# Tuning a minibinder against a bacterial hemerythrin-like protein

The target, a bacterial hemerythrin-like domain-containing protein: MEKFIWKEEYSVGIKEIDEQHKHFFEIANGTLDLTTKENLTKEETIKGLQELGDYAFYHLSTEEGYFDKFKYQDAPLHINAHNKYREAVNEYFARIDDENTDIKKLAEEMASYSGNWLLAHIVVVDKRYTKFFNEHGLN

The starting design, a 63-residue minibinder: MSSEFIKDVRRRAEEARDENPDYDDLVKFFIDVVDESPDELNNRESLDRFTDLAFEVLARARR

Predicted structure:
Amino acid sequence: MEKFIWKEEYSVGIKEIDEQHKHFFEIANGTLDLTTKENLTKEETIKGLQELGDYAFYHLSTEEGYFDKFKYQDAPLHINAHNKYREAVNEYFARIDDENTDIKKLAEEMASYSGNWLLAHIVVVDKRYTKFFNEHGLN
Amino acid sequence: MSSEFIKDVRRRAEEARDENPDYDDLVKFFIDVVDESPDELNNRESLDRFTDLAFEVLARARR
């Protein structure tokens, strides 16, 4: 499974958010690596899924907090994109409770989805706020 | 406008992938399109469709 590698071109010009993007990719990669282990338990896999989802939602909330603080005009469009991701993640979590779910495969799917989503979201949606936040003193 | 915009970007993305399948070049292509087309992306439908297109193209390129 190919890793998600952060590149300087992905920067959104805000140090805290860039570090969160890097960490988000690292957690997604860690979840993918976890699923390649021969002795992986179901409990360890679920913990990995929970850590990924928790960090993802934490990161989205960080951005949304700045949208509110600075009254970012495009916040509704941006939050719509965040909510679509939250819905997808919640559907992955709902599958954990199904006895027939292959938890290892679920973790691979969610981690791969999250990393691919994050890159597309950074490139298309996040970069739109750089000028606004920099003008308001957030670097 | 958004339908023609998305159709054009999909065509250009397919051409870029065929000519030079370097993943980083495809990422740069989408960054450049966003920079070229701020007005085309100022609504929910266009932004959602463009994001879905970028996701589709980039995820396939990683395989």
């Amino acid at each position: 499974m190919e890793k998600f590698i952060w590149k300087e071109e992905y920067s959104v010009g805000i140090k805290e958010i860039d570090e969160q993007h890097k960490h988000f990719f690292e957690i997604a990669n860690g979840t993918l690596d976890l699923t390649t282990k021969e002795n992986l338990t179901k409990e360890e896999t679920i913990k990995g899924l929970q850590e990924l989802g928790d960090y993802a939602f934490y990161h989205l909330s960080t951005e949304e907090g700045y949208f509110d603080k600075f009254k970012y005009q495009d916040a509704p469009l941006h939050i719509n994109a965040h909510n679509k991701y939250r819905e997808a993640v919640n559907e992955y979590f709902a599958r954990i409770d199904d006895e027939n779910t292959d938890i290892k495969k679920l973790a691979e799917e969610m981690a791969s989805y999250s990393g691919n989503w994050l890159l597309a979201h950074i490139v298309v949606v996040d970069k739109r706020y750089t000028k606004f936040f920099n003008e308001h003193g957030l670097n | 406008m958004s339908s023609e915009f998305i159709k054009d970007v999909r065509r250009r993305a397919e051409e870029a992938r065929d000519e030079n399948p370097d993943y980083d070049d495809l990422v740069k292509f989408f960054i450049d399109v966003v920079d070229e087309s701020p007005d085309e992306l100022n609504n929910r439908e266009s932004l959602d469709r463009f994001t879905d297109l970028a996701f589709e193209v980039l995820a396939r390129a990683r395989r």

The site is mostly helical. The binder's second and third helices cover a largely hydrophobic stretch of the target that includes Tyr113, Trp117, Leu119 and Val123 through Val125. Around it lie polar target residues such as Lys7, Asn80, Lys84 and Arg128.

All structures and binding changes here are computed predictions, not measurements. Each mutant is built from, and compared with, the working design, meaning the best one so far. Changes are always to the binder.

## 1. Ala16Leu and Asp48Ser

Ala16, in helix 1, has no lasting contact with the target. Asp48, in helix 3, hydrogen-bonds to target Asn80 and forms a salt bridge with Lys84.

Predicted binding is greatly reduced, and the mutant cannot be placed reliably on the target. Serine cannot supply the charge that pairs with Lys84, a plausible cost, although the bulkier leucine might also disturb the binder's fold.

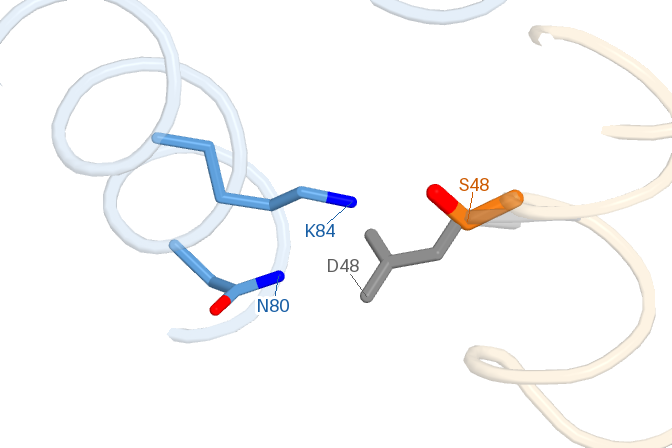
Asp48Ser near target Asn80 and Lys84, with the mutant laid onto the earlier pose (old side chain gray, new one orange, target residues blue). Throughout, dashed lines are the polar contacts of just the one model drawn; the description keeps to bonds found in a majority of the models.

## 2. Asn43Met and Arg62Tyr

Asn43, in the loop before helix 3, only grazes target Leu77. Arg62, at that helix's far end, hydrogen-bonds to the backbone of target Glu2 and Lys3 and rests against Glu2 and Phe4.

The pair sharply reduces predicted binding, leaving no trustworthy pose. Tyrosine may fit poorly where the flexible arginine lay, but its effect cannot be separated from the methionine's.

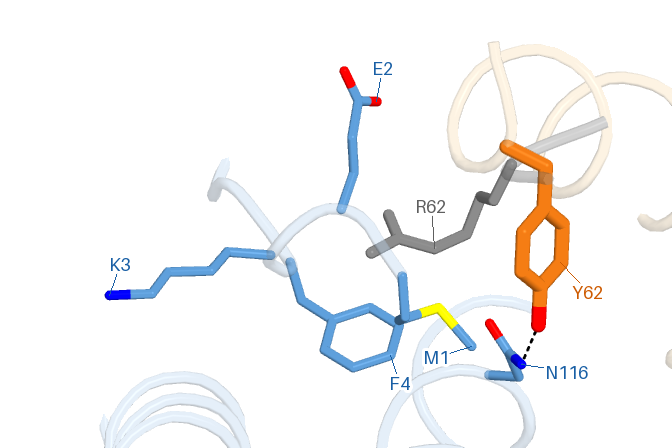
Arg62Tyr beside target Glu2, Lys3, Phe4 and Asn116.

## 3. Pro38Asp, Leu41Asp, Asn42Val and Ala54Glu

The three loop residues face target Arg128: Pro38 brushes it, Leu41 makes a backbone hydrogen bond, and Asn42 also hydrogen-bonds to it. Ala54, in helix 3, just reaches target Ala120 and Val124.

Predicted binding is reduced by a wide margin, with no dependable placement. Acids near an arginine look attractive, but these changes may reshape the loop, and Glu54 would probably push a charge into a tight, nonpolar space.

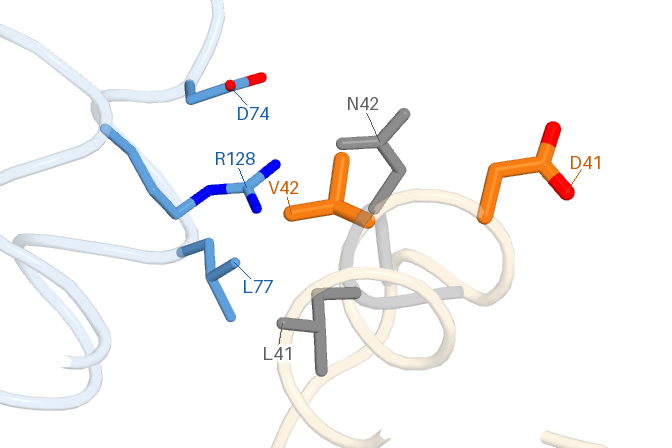
Asn42Val and Leu41Asp with target Asp74, Leu77 and Arg128.

## 4. Arg44Lys and Asp52Glu

Both changes are in helix 3 and preserve charge. Arg44 lies against target Asn80 and hydrogen-bonds to it, while Asp52 scarcely reaches target Lys84.

Predicted binding is essentially unchanged, so the starting design stays. Lys44 still touches Asn80 but lacks the hydrogen bond, and the longer Glu52 forms a salt bridge with Lys84. The loss and gain may cancel, or both may be minor.

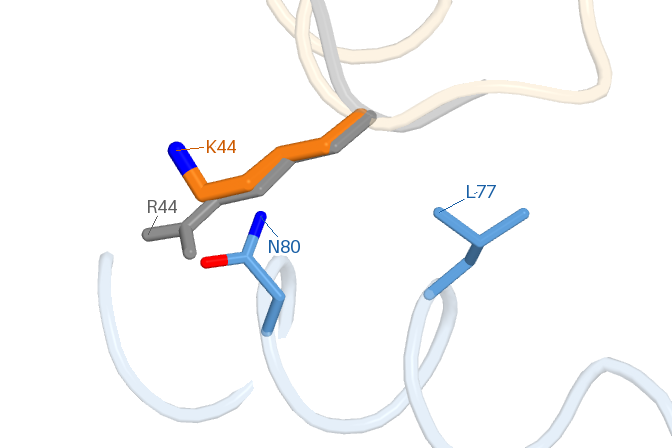
Arg44Lys next to target Leu77 and Asn80.

## 5. Phe50Tyr and Arg62Lys

Phe50, in helix 3, sits against target Val124. Arg62 holds the backbone near the target's N-terminus.

The result is a large reduction in predicted binding, without a credible pose. Tyrosine's hydroxyl may be unwelcome in nonpolar surroundings, and lysine cannot reproduce arginine's hydrogen-bond geometry, but neither change is tested alone.

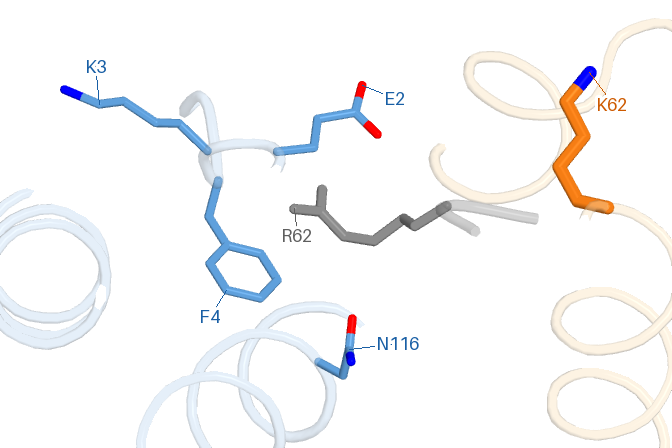
Arg62Lys, overlaid on the earlier pose, with target Glu2, Lys3, Phe4 and Asn116.

## 6. Leu41Val and Asn42His

Both loop residues hydrogen-bond to target Arg128, Leu41 through its backbone.

Predicted binding holds about level, and neither change is kept. Val41 retains the backbone bond, which needs no particular side chain. His42 only skims Arg128 and Leu77 on the target, while binder Leu47 settles against Leu77. The Asn42 hydrogen bond therefore looks dispensable.

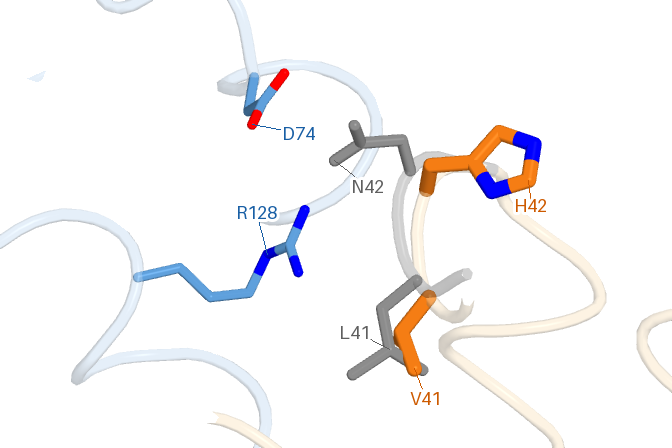
Asn42His and Leu41Val near target Asp74 and Arg128.

## 7. Ile31Leu and Phe50Ala

Ile31, in helix 2, leans on target Val123 and Lys127. Phe50 covers the neighboring target residue, Val124.

Here predicted binding is strongly reduced, and no reliable complex emerges. Shrinking a phenylalanine to alanine could leave a cavity at the interface or between the binder's helices, though Leu31 may contribute.

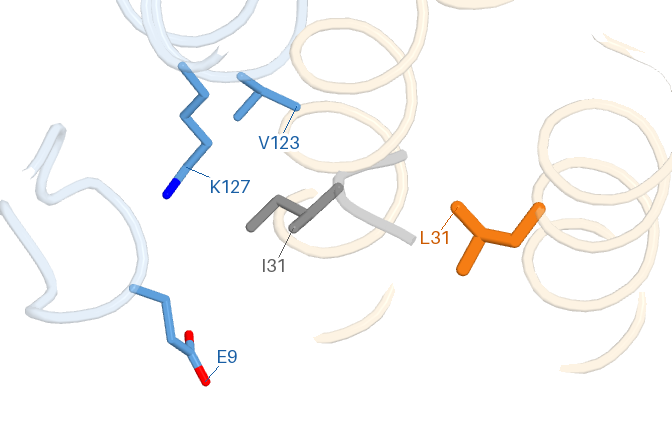
Ile31Leu, superimposed on the earlier pose, with target Glu9, Val123 and Lys127.

## 8. Leu47Ile and Ala59Gln

Toward opposite ends of helix 3, Leu47 contacts target Val125 and Ala59 contacts target Asn116.

There is no real shift in predicted binding, and the working design stands. Ile47 meets target Leu77 and Arg128 instead, Gln59 stays against Asn116, and binder Thr51 picks up target Ala120. This looks like an even trade of contacts.

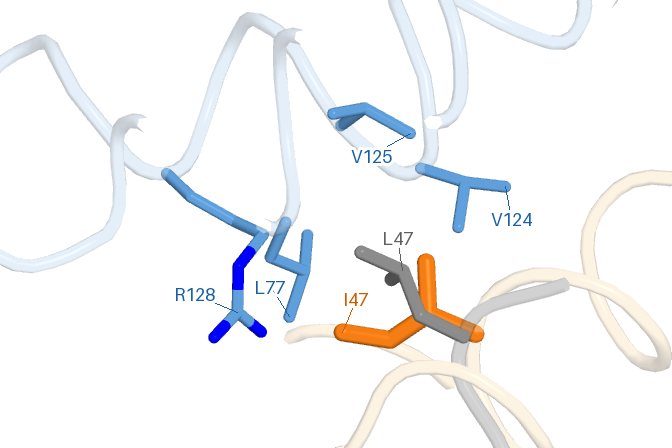
Leu47Ile among target Leu77, Val124, Val125 and Arg128.

## 9. Ile31Leu and Phe50Leu

This mutant revisits Ile31, on target Val123 and Lys127, and Phe50, on target Val124, now with leucine at both positions.

Predicted binding is severely reduced. With the pose uncertain, no contacts explain why. Reshaping both hydrophobic side chains at once may upset how helices 2 and 3 fit together, which need not rule out either leucine in another setting.

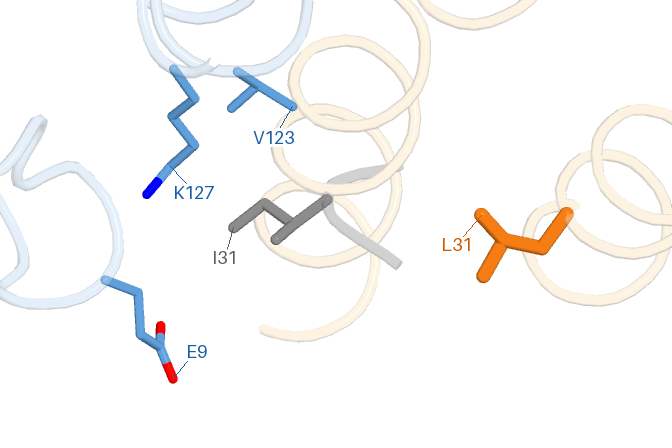
Ile31Leu in this mutant, laid onto the earlier pose beside target Glu9, Val123 and Lys127.

## 10. Arg44Ala and Leu47Val

Two side chains early in helix 3 get smaller. Arg44 touches and hydrogen-bonds to target Asn80, and Leu47 rests on target Val125.

Predicted binding is improved, and this becomes the working design. Ala44 and Val47 both nestle against target Leu77, while binder Thr51 gains contact with target Ala120 and Val124. Together, the smaller nonpolar side chains may let the helix seat more snugly, outweighing the lost hydrogen bond.

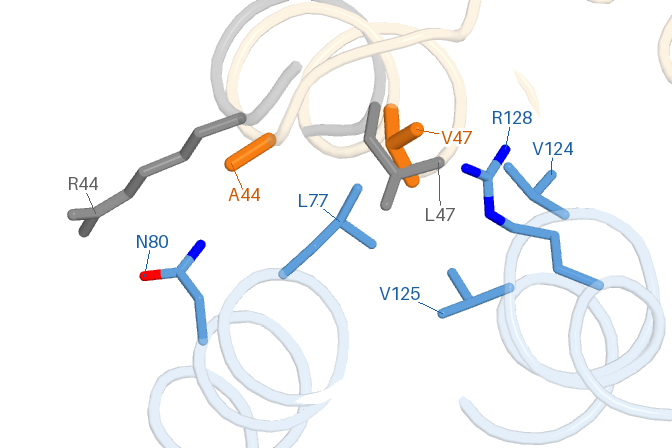
Leu47Val and Arg44Ala with target Leu77, Asn80, Val124, Val125 and Arg128.

## 11. Val34Trp, Asn43Val, Ala44Arg and Phe55Tyr

Val34, in helix 2, touches target Val124. Asn43 grazes target Leu77, and Ala44 sits against it. Phe55, in helix 3, lies across target Tyr113, Asn116 and Trp117.

These changes reduce predicted binding and are dropped. Val43 and Tyr55 keep the old contacts, and Arg44 returns to target Asn80. Trp34 touches and hydrogen-bonds to target Val124 and Arg128. Binder Ser37 and Asn42 gain hydrogen bonds to target Arg128 and Asp74, respectively, but binder Leu41 loses its bond to Arg128. The new bonds may not repay a disturbed loop and position 44's departure from Leu77.

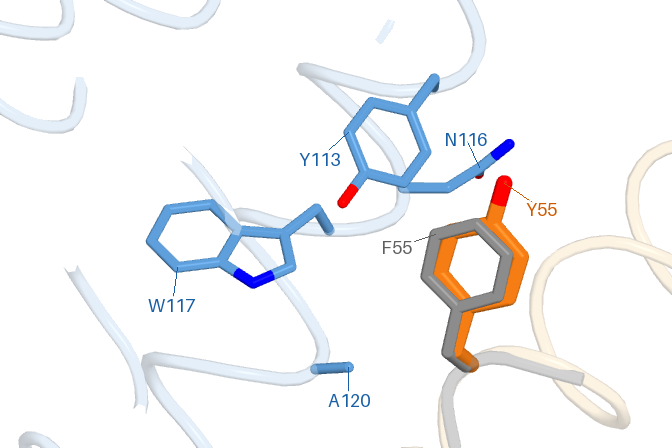
Phe55Tyr against target Tyr113, Asn116, Trp117 and Ala120.

## 12. Phe50Leu and Thr51Glu

These neighbors in the middle of helix 3 both contact target Val124, and Thr51 also meets target Ala120.

The mutant improves predicted binding, and both changes carry forward. Leu50 still covers Val124. Glu51 stretches along target His121, Val124 and Val125 and hydrogen-bonds to the histidine, while binder Val47 gains target Arg128. Glutamate probably suits this spot because its methylenes can lie on the valines while its tip finds a polar partner. Leu50, also present in mutant 9, is evidently tolerated here, though its own contribution is unknown.

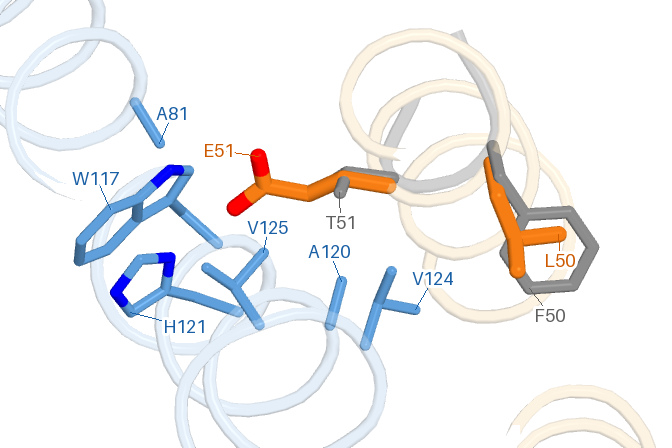
Thr51Glu and Phe50Leu with target Ala120, His121, Val124 and Val125.

## 13. Tyr23Ile, Ile31Arg, Glu51Ala and Ala59Tyr

In helix 2, Tyr23 rests on target Leu119, and Ile31 on target Glu9, Val123 and Lys127. In helix 3, Glu51 bonds to target His121 and Ala59 touches target Asn116.

Predicted binding is reduced, so the working design remains. Ala51 keeps only target Val124, and Ile23 hardly reaches Leu119. Arg31 hydrogen-bonds to Glu9's backbone but brings its positive charge close to Lys127. Tyr59 stays on Asn116. Elsewhere, binder Leu58 gains target Leu119 and Ala120, while Arg62 loses its bond to target Glu2. Charge repulsion and the missing His121 bond are both plausible costs.

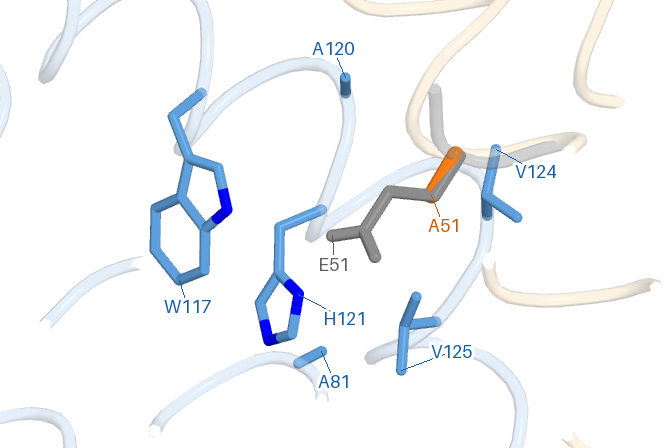
Glu51Ala facing target Ala120, His121, Val124 and Val125.

## 14. Lys28Arg and Phe55Leu

Lys28, in helix 2, makes glancing contact with target Glu9. Phe55 spans target Tyr113, Asn116 and Trp117.

Predicted binding comes out about the same, and the changes are set aside. Arg28 forms a salt bridge with Glu9, but Leu55 no longer reaches Tyr113, and binder Val27 loses target Tyr10. The added charge pair may offset the thinner packing.

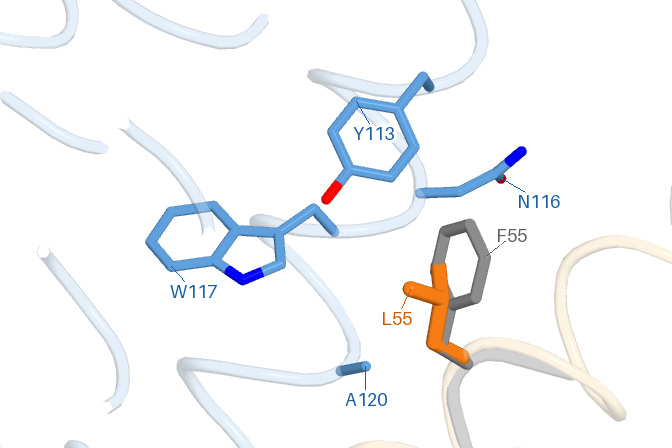
Phe55Leu beside target Tyr113, Asn116, Trp117 and Ala120.

## 15. Asp24Ile, Phe30Thr, Val34Leu and Ala44Tyr

Along helix 2, Asp24 forms a salt bridge with target Lys7, Phe30 brushes target Val123, and Val34 meets target Val124. Ala44 sits on target Leu77.

A large reduction in predicted binding rules this mutant out. Ile24 has no stable partner, and binder Ala59 leaves target Asn116. Yet other contacts grow: Thr30 and Leu34 both engage Val123, Tyr44 covers target Pro76 and Leu77, and helix 3 adds contacts with target Leu119 and Ala120. The lost salt bridge may matter more, or removing Phe30's ring may weaken the binder's core.

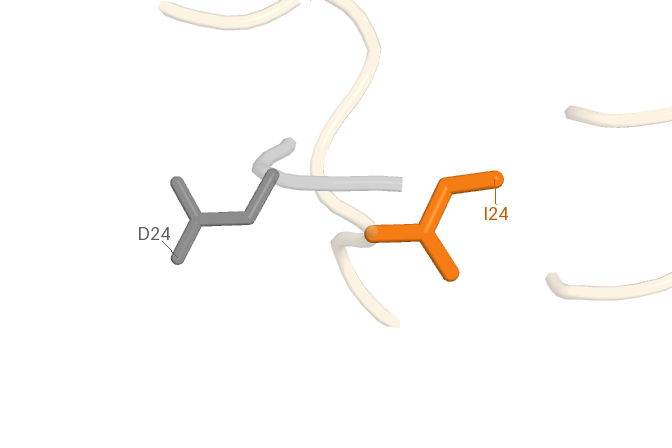
Asp24Ile, with the old binder laid onto the new pose and no target residue close enough to draw.

## 16. Pro21Ala, Glu40Lys, Leu58Phe and Arg62Ser

In the working design, loop residues Pro21 and Glu40 have no persistent target contact, nor does Leu58 in helix 3. Arg62 hydrogen-bonds to the backbone of target Glu2 and Lys3.

With these changes predicted binding is improved, and all four are kept. Ala21 and Lys40 stay off the interface. Phe58 spreads over target Asn116, Leu119 and Ala120, while Ser62 gives up the N-terminus and hydrogen-bonds to Asn116, which binder Tyr23 now bonds to as well. Binder Ala54 gains Ala120, although Ile31 loses target Lys127 and Ala59 loses Asn116. The larger ring probably fills space that leucine left open, with serine suiting the nearby amide, but no change can be credited alone.

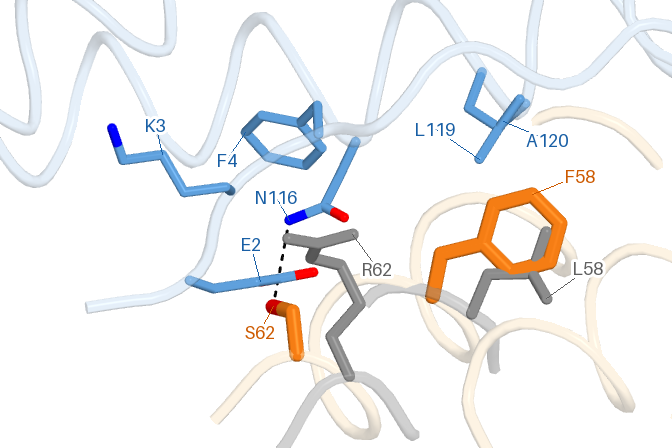
Arg62Ser and Leu58Phe with target Glu2, Lys3, Phe4, Asn116, Leu119 and Ala120.

## 17. Ile31Leu and Phe55Leu

Ile31 now touches target Glu9 and Val123, and Phe55 still lies over target Tyr113, Asn116 and Trp117.

Predicted binding is effectively unchanged, and neither change is adopted. Both leucines preserve those contacts, and Leu31 adds target Lys127. In this setting, a similar hydrophobic side chain seems sufficient at either position.

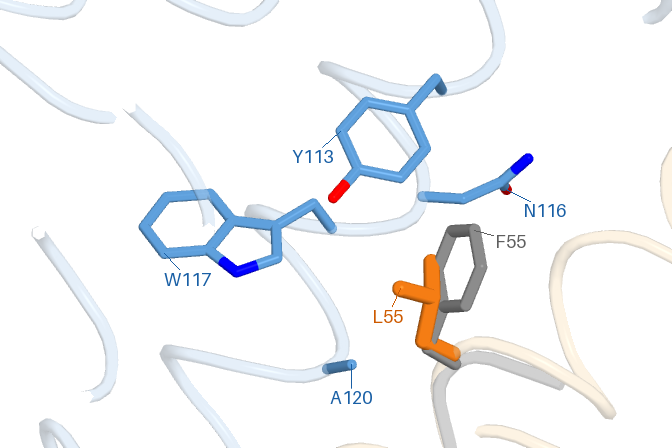
Phe55Leu in this mutant, with target Tyr113, Asn116, Trp117 and Ala120.

## What this target wants from a binder

The best design overall is mutant 16: MSSEFIKDVRRRAEEARDENADYDDLVKFFIDVVDESPDKLNNAESVDRLEDLAFEVFARASR

It carries Pro21Ala, Glu40Lys, Arg44Ala, Leu47Val, Phe50Leu, Thr51Glu, Leu58Phe and Arg62Ser. Its predicted binding is greatly improved over the start, and its interface is modelled with confidence.

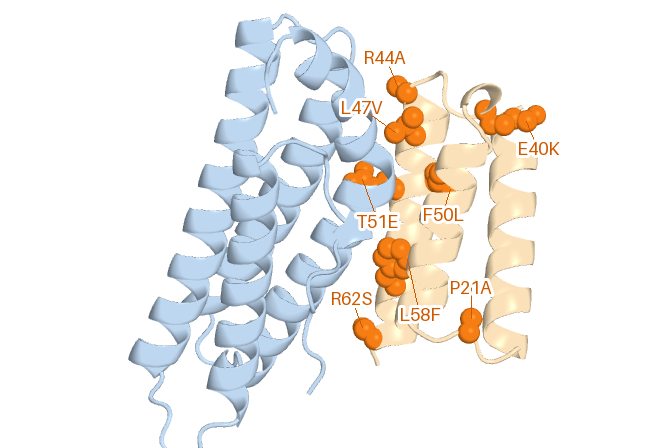
The final complex, with the target pale blue, the binder pale orange, and side chains that differ from the start as orange spheres.

The predictions favor a closely fitted, mostly nonpolar face on helix 3. That means small side chains at binder positions 44 and 47 against target Leu77, leucine at 50 on Val124, and alanine at 54 opposite Ala120. Larger hydrophobes follow, with phenylalanine or leucine at 55 by target Trp117 and phenylalanine at 58 over Leu119. From helix 2, binder Tyr23, Val27, Ile31 and Val34 complete the cover.

The favored polar pairings join binder Glu51 to target His121, binder Tyr23 and Ser62 to Asn116, and the binder's backbone at 41 to Arg128. Binder acids also meet the target's lysines, with Asp24 at Lys7 and Asp48 and Asp52 at Lys84.

Because the changes came in groups, the warnings are tentative. The predictions disfavor mutants that remove the acid at binder position 24, 48 or 51, place a charge at 54 or an arginine at 31, return a bulky residue to 44, or put alanine or tyrosine at 50. Even conservative hydrophobic swaps at 31 and 50 appear to depend on their neighbors, and are best judged in the design that will carry them.